Nanobody edits against a Nitrosomonadales plasmid stabilization protein

The surface this nanobody covers lies mainly along two helices and the N-terminal strand of its target, a plasmid stabilization system protein from Nitrosomonadales. It mixes leucines and aromatic rings with acidic side chains. Every structure and outcome here comes from computer prediction, with nothing measured in an experiment.

Target: MPVRFASSAEADLLDLWLVIAEDNLTAADTVLDSIYGTAMLIGTQPEMGRARPELAEGLRSFPTKTPYNIFYLPDSDGVIVIRVLRHARDIDAEFF

Starting nanobody: QVQLVESGGGLVQAGGSLRLSCAASGSISSLNIGGWYRQAPGKERELVAAITSRGRTAYADSVKGRFTISRDNAKNTVYLQMNSLKPEDTAVYYCNFREFFFGRYSPGSEDYWGKGTPVTVSS

In silico complex, binder last:
Amino acid sequence: MPVRFASSAEADLLDLWLVIAEDNLTAADTVLDSIYGTAMLIGTQPEMGRARPELAEGLRSFPTKTPYNIFYLPDSDGVIVIRVLRHARDIDAEFF
Amino acid sequence: QVQLVESGGGLVQAGGSLRLSCAASGSISSLNIGGWYRQAPGKERELVAAITSRGRTAYADSVKGRFTISRDNAKNTVYLQMNSLKPEDTAVYYCNFREFFFGRYSPGSEDYWGKGTPVTVSS
């Protein structure tokens, strides 16, 4: 199933790469690749994430092996990633 | 194919200034990070400064307050203004652009590096 990234998720990925790359360029690339791999996995099993109706209707979240969670919605022919946020972060519906 | 052309390096006395430029030509994705890295002899390449297509910046601690990165998206060019140069800034400076691809079936990124421009800061 195809995986799309909303512009908000693209911005999140750019920002997180930049923050990590300040410390370690190789680590930044590794984190990004891990998030991409998890996003592709979500595309194969869109219902595997935890439902998050308290944040937005239809929203699901799934942890990656990195400090980041993927937030996504169903899309017409797959899923669309809405946000990629650190899992220690205080999150509410405004982010969606 | 993306090609990078660096300019502006050279020899300068401590306390002086240099401005580096790096122009990218070719196909650029919708998401880009431009930056400058440096490598002194016997050391690993380190980030100096980076700037996103949205204008967010990052700097190595050793250059904060002295160096400023900027970009001109219309020209696909990044600039590094280096002020108050120190002998410790002596290195080969490499331009880098990173393209991010968010395709439905093949997301990823691609790295482009310049050949490097030597900067020597004499005491």

Residues are numbered sequentially along each chain, without an antibody numbering scheme. Each design is made by editing the best design so far and is compared with it.

1. What does P107L, in CDR3, do to the starting design? It is predicted to boost binding greatly. Pro107 lies against target Phe5, Tyr36 and Met40, whereas Leu107 keeps Tyr36 and meets Leu32 and Asp33. Elsewhere, binder Thr52 gains a hydrogen bond to target Asp15 as binder Arg56 loses its salt bridge there. Replacing the rigid proline may let the nanobody settle more closely against the helices. The edit is carried forward.

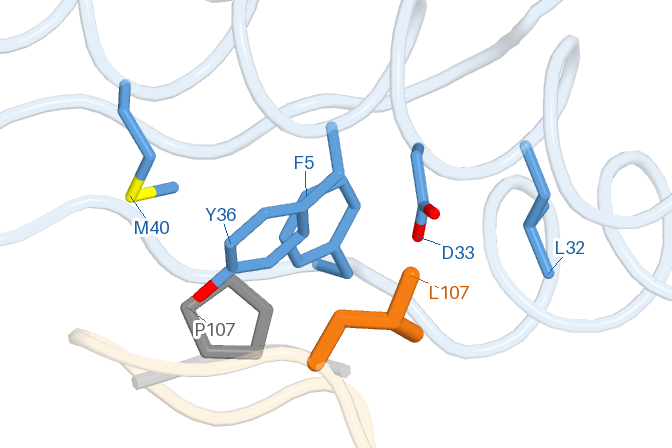
P107L with target Phe5, Leu32, Asp33, Tyr36 and Met40, showing the old side chain in gray, the new one in orange and target residues in blue. These views use one predicted model apiece and draw its polar contacts as dashes; the discussion ignores those that don't recur across predictions.

2. How does F100P, also in CDR3, fare? The design is a far poorer predicted binder. Phe100 rests on the target's hydrophobic Leu14, Trp17 and Leu32, while Pro100 reaches only Glu10 and Leu14. The small ring probably cannot cover the patch that phenylalanine spans.

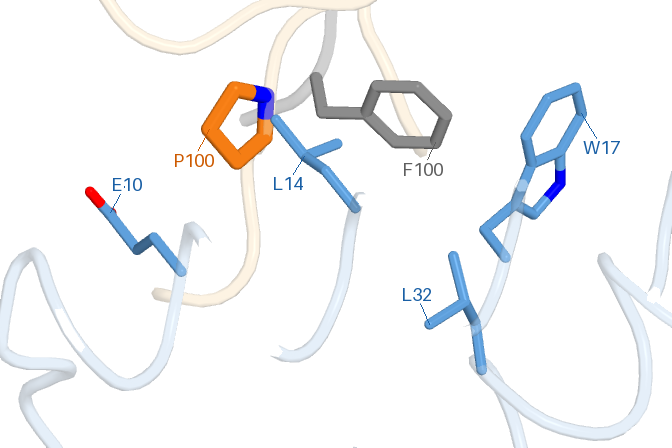
F100P with target Glu10, Leu14, Trp17 and Leu32.

3. What follows from S106G in CDR3? Predicted binding drops sharply. The backbone of Ser106 hydrogen-bonds to target Tyr36, but Gly106 only grazes Asp33 and Tyr36. Glycine has the same backbone atoms, so the loss may reflect a change in the loop's shape.

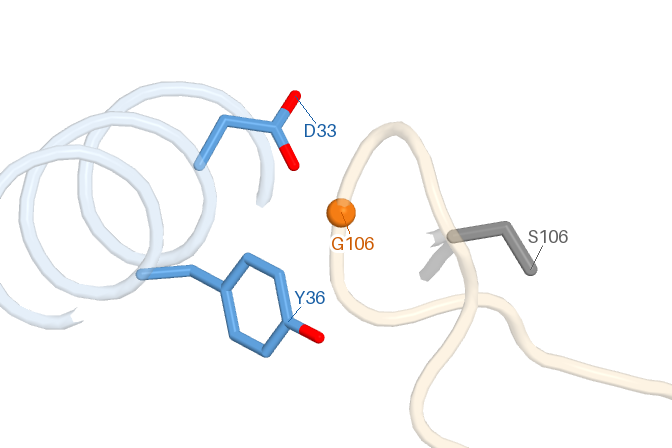
S106G with target Asp33 and Tyr36, the old binder superimposed on the new pose.

4. And S106K, at the same position? This edit is also predicted to diminish binding greatly. Lys106 loses the bond to target Tyr36 and finds no lasting partner. With both a smaller and a larger residue faring poorly, serine seems suited to positioning this stretch of backbone.

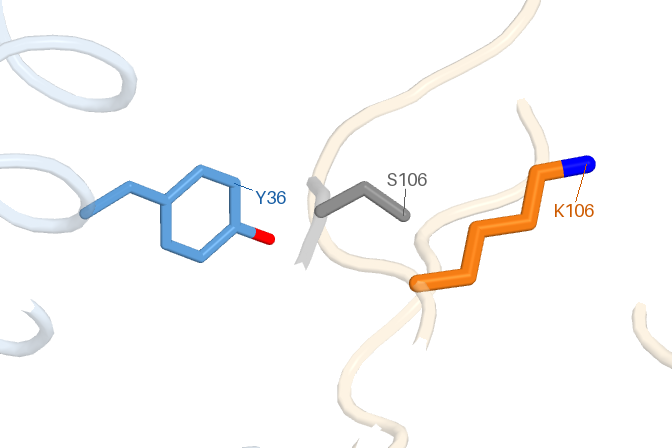
S106K with target Tyr36.

5. What is the effect of L31V in CDR1? It gives a better predicted binder, which becomes the best design so far. Val31 touches target Glu10 and Leu14 just as Leu31 does, so the contacts do not explain the gain.

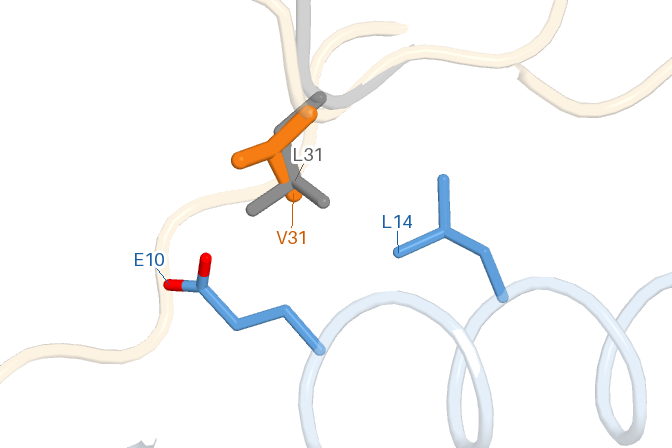
L31V with target Glu10 and Leu14.

6. How do I33V in CDR1, T52R and R54E in CDR2, and G103A in CDR3 act together? They are predicted to diminish binding greatly. Arg52 forms a salt bridge with target Asp15, but position 54 gives up its bridges to Asp12 and Asp15 and puts a negative charge beside the latter. Val33 retains only target Trp17, and Ala103 loses glycine's backbone hydrogen bond to target Tyr36. Charge repulsion is a plausible contributor, though no single edit can be blamed.

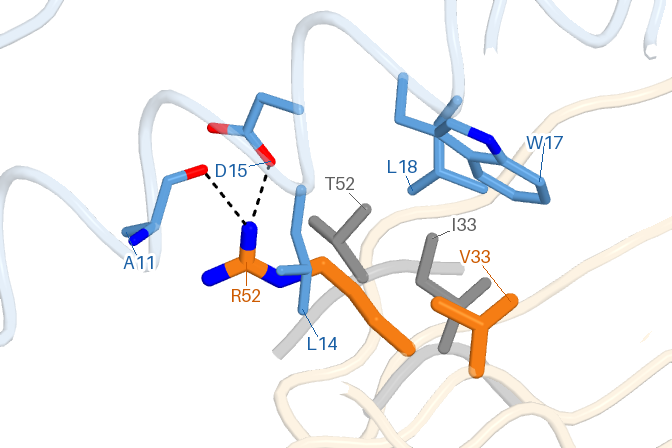
T52R and I33V with target Ala11, Leu14, Asp15, Trp17 and Leu18.

7. What about T52L, T57S and Y59A in CDR2, with F100K? The result is a much poorer predicted binder, and its pose shifts. Leu52 cannot make threonine's hydrogen bond to target Asp15, Ser57 loses a faint touch on Leu18, and Ala59 loses a backbone hydrogen bond to Glu22. Lys100 holds no stable contact, perhaps because its charge suits the hydrophobic patch poorly. These effects cannot be separated.

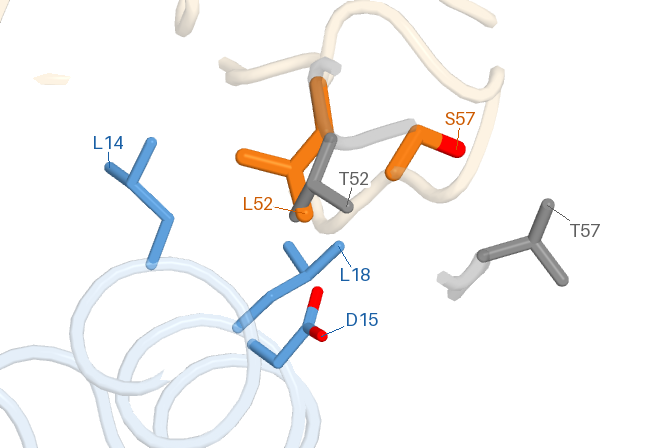
T52L and T57S with target Leu14, Asp15 and Leu18.

8. What does I33V do alone? Predicted binding is about the same, and the edit is not adopted here. Valine, one carbon shorter, still covers target Leu14, Trp17 and Leu18. This edit by itself therefore does not account for the drop in design 6.

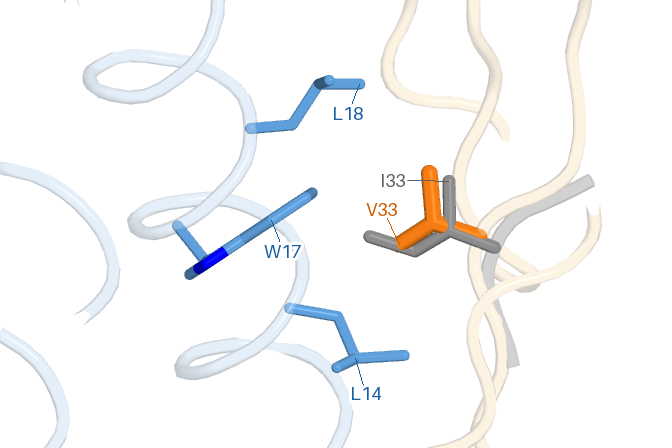
I33V with target Leu14, Trp17 and Leu18.

9. How does a design with T52M in CDR2 and R98I, F100V and F102Q in CDR3 compare? It is a far poorer predicted binder, with a shifted pose. Met52 lacks the hydrogen bond to target Asp15, and Ile98 lacks arginine's salt bridge to Asp29. Val100 no longer reaches target Trp17 or Leu32. Gln102 makes a backbone hydrogen bond to target Glu10 in place of phenylalanine's broad hydrophobic contact. Any of these losses could contribute.

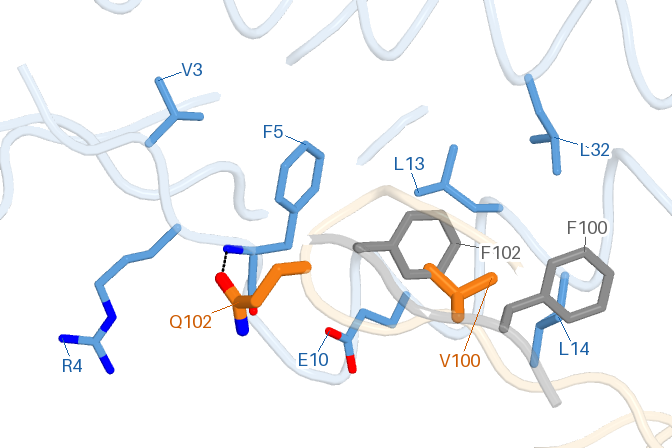
F102Q and F100V with target Val3, Arg4, Phe5, Glu10, Leu13, Leu14 and Leu32.

10. Does N32S in CDR1 change the prediction? Predicted binding stays roughly level, so Asn32 remains. Both polar side chains merely brush target Leu14, suggesting that this position contributes little directly.

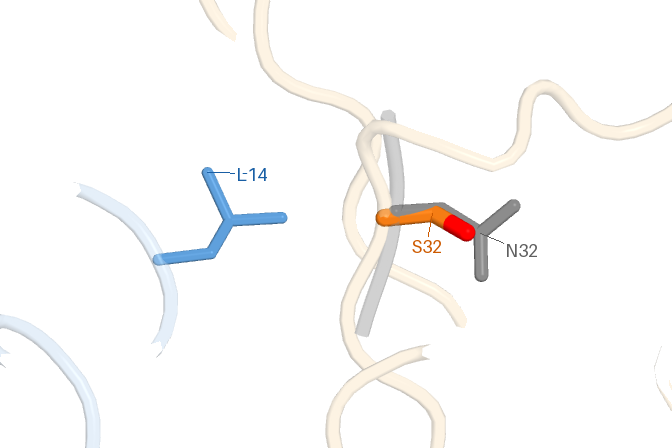
N32S with target Leu14.

11. What happens with F102L alone? The edit is predicted to diminish binding markedly. Phe102 sits against target Phe5, Glu10, Leu13, Leu14 and Leu32, and Leu102 loses the last two. Being hydrophobic is apparently not enough here, and the ring's size and flat shape probably matter.

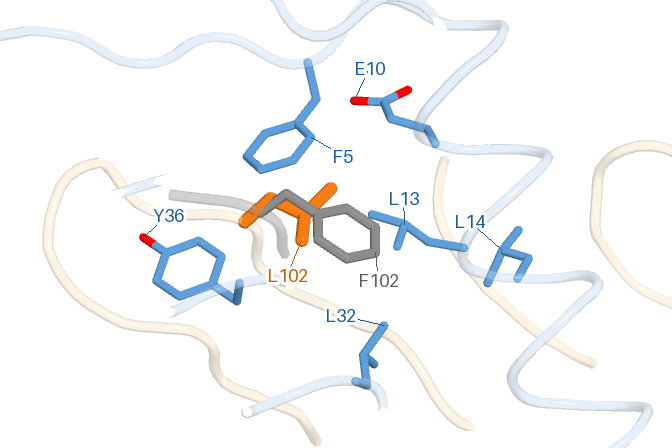
F102L with target Phe5, Glu10, Leu13, Leu14, Leu32 and Tyr36.

12. Where does combining I33V with S53T and R56K in CDR2 and R104P in CDR3 lead? The set is predicted to boost binding, and all four edits are carried forward. Val33 keeps isoleucine's contacts, Thr53 newly grazes target Leu14, and Lys56 keeps Asp15 while losing Val19. Arg104 lies on target Pro2, whereas Pro104 lightly touches Pro2, Val3, Tyr36 and Met40. Proline might steady the loop, but these modest contact changes do not identify the source of the gain.

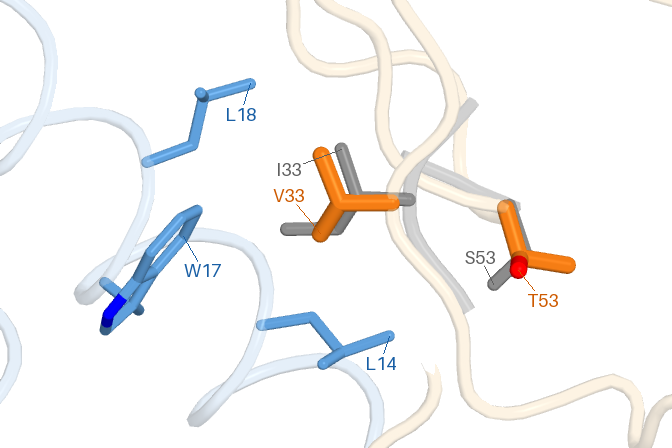
I33V and S53T with target Leu14, Trp17 and Leu18.

13. What comes of T52S in CDR2 with R98Y, F102Y and Y105S in CDR3? This design is a far poorer predicted binder. In the best design so far, these positions hydrogen-bond to target Asp15, form a salt bridge with Asp29, cover the patch around Phe5 and make a backbone hydrogen bond to Tyr36, respectively. The edited nanobody cannot be placed reliably on the target, so its contacts offer no explanation.

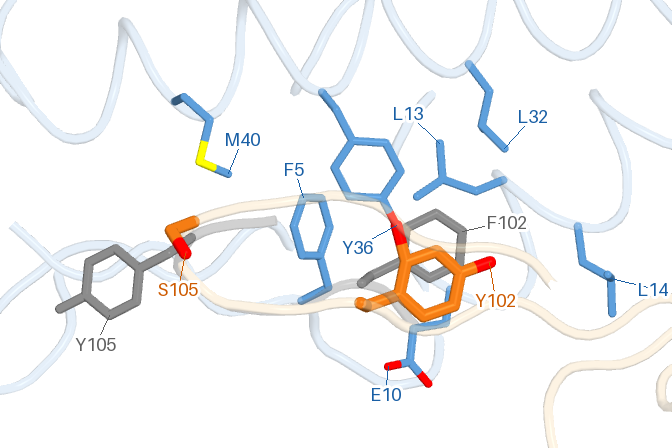
F102Y and Y105S with target Phe5, Glu10, Leu13, Leu14, Leu32, Tyr36 and Met40.

14. How does L107K in CDR3 fare? Predicted binding is essentially unchanged, and Leu107 stays. Lys107 still lies against target Asp33 and Tyr36, giving up Leu32 but forming a salt bridge with Asp33. Binder Tyr105 also loses its backbone bond to target Tyr36. The new charge pair may offset these losses.

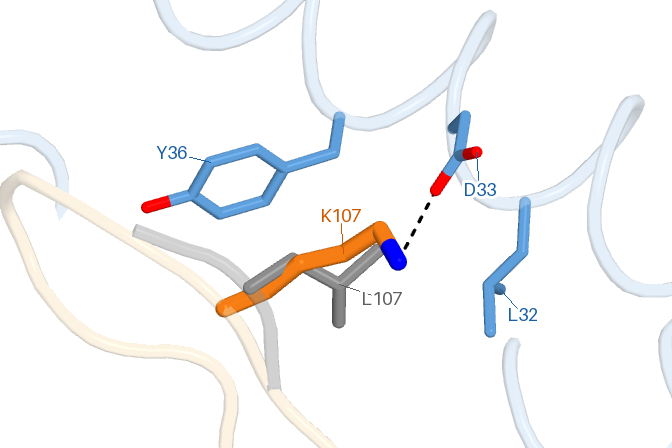
L107K with target Leu32, Asp33 and Tyr36.

15. What do R54K in CDR2 and F102N, S106R and L107M in CDR3 do together? They are predicted to diminish binding greatly. Lys54, though positive, loses arginine's salt bridges to target Asp12 and Asp15. Asn102 hydrogen-bonds to target Glu10 and Tyr36 but leaves Leu13 and Leu32. Arg106 loses the bond to target Tyr36, and Met107 moves toward Val3, Phe5 and Met40. Earlier single edits make positions 102 and 106 likely contributors, without isolating these substitutions.

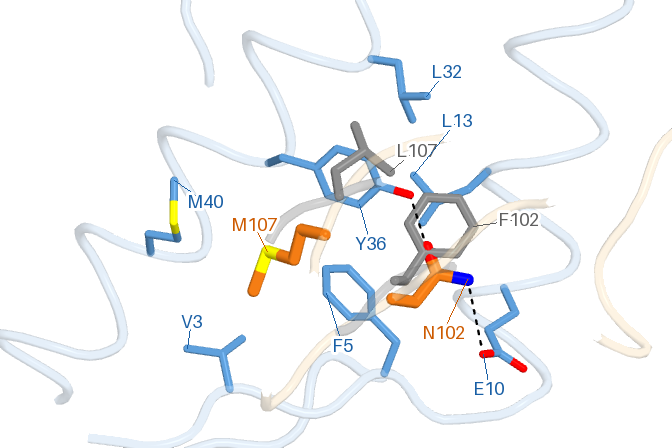
F102N and L107M with target Val3, Phe5, Glu10, Leu13, Leu32, Tyr36 and Met40.

16. What is the effect of V33P in CDR1? It makes a poorer predicted binder. Pro33 keeps target Leu14 and Trp17 but loses Leu18, which isoleucine and valine can both reach. Its ring may be too compact, or may constrain the backbone unfavorably.

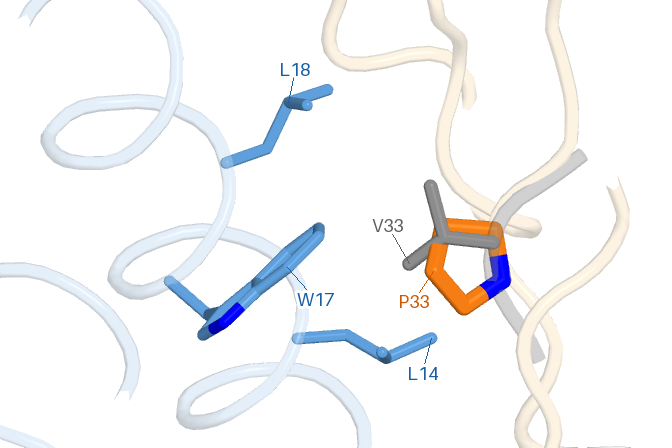
V33P with target Leu14, Trp17 and Leu18.

The best design overall is design 12, which carries L31V, I33V, S53T, R56K, R104P and P107L. It is a far better predicted binder than the start, with a confidently modelled interface.

Final nanobody: QVQLVESGGGLVQAGGSLRLSCAASGSISSVNVGGWYRQAPGKERELVAAITTRGKTAYADSVKGRFTISRDNAKNTVYLQMNSLKPEDTAVYYCNFREFFFGPYSLGSEDYWGKGTPVTVSS

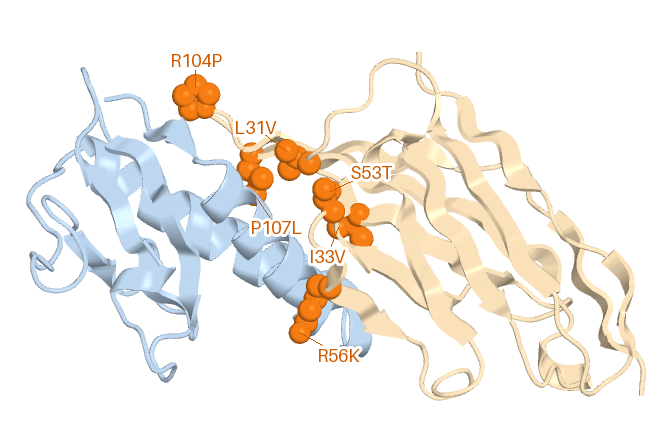
The final complex, with the target in pale blue, the binder in pale orange and side chains that differ from the start as orange spheres.

Against this target, the predictions favor broad hydrophobic coverage. Binder Phe100 spans target Leu14, Trp17 and Leu32, and binder Phe102 covers Phe5, Leu13 and Leu32. In CDR1, they favor valine at 31 and valine or isoleucine at 33, over target Leu14. In CDR3, they favor Ser106, whose backbone bonds to target Tyr36, and leucine or lysine at 107, beside target Asp33.

The target's acidic residues appear to want positive or hydrogen-bonding partners: binder Arg54 for Asp12 and Asp15, Thr52 for Asp15, and Arg98 for Asp29. That evidence is weaker, because these positions change only alongside others. The predictions argue against proline at binder positions 33, 100 and 107, glycine or lysine at 106, and giving up the phenylalanine at 102, even for leucine.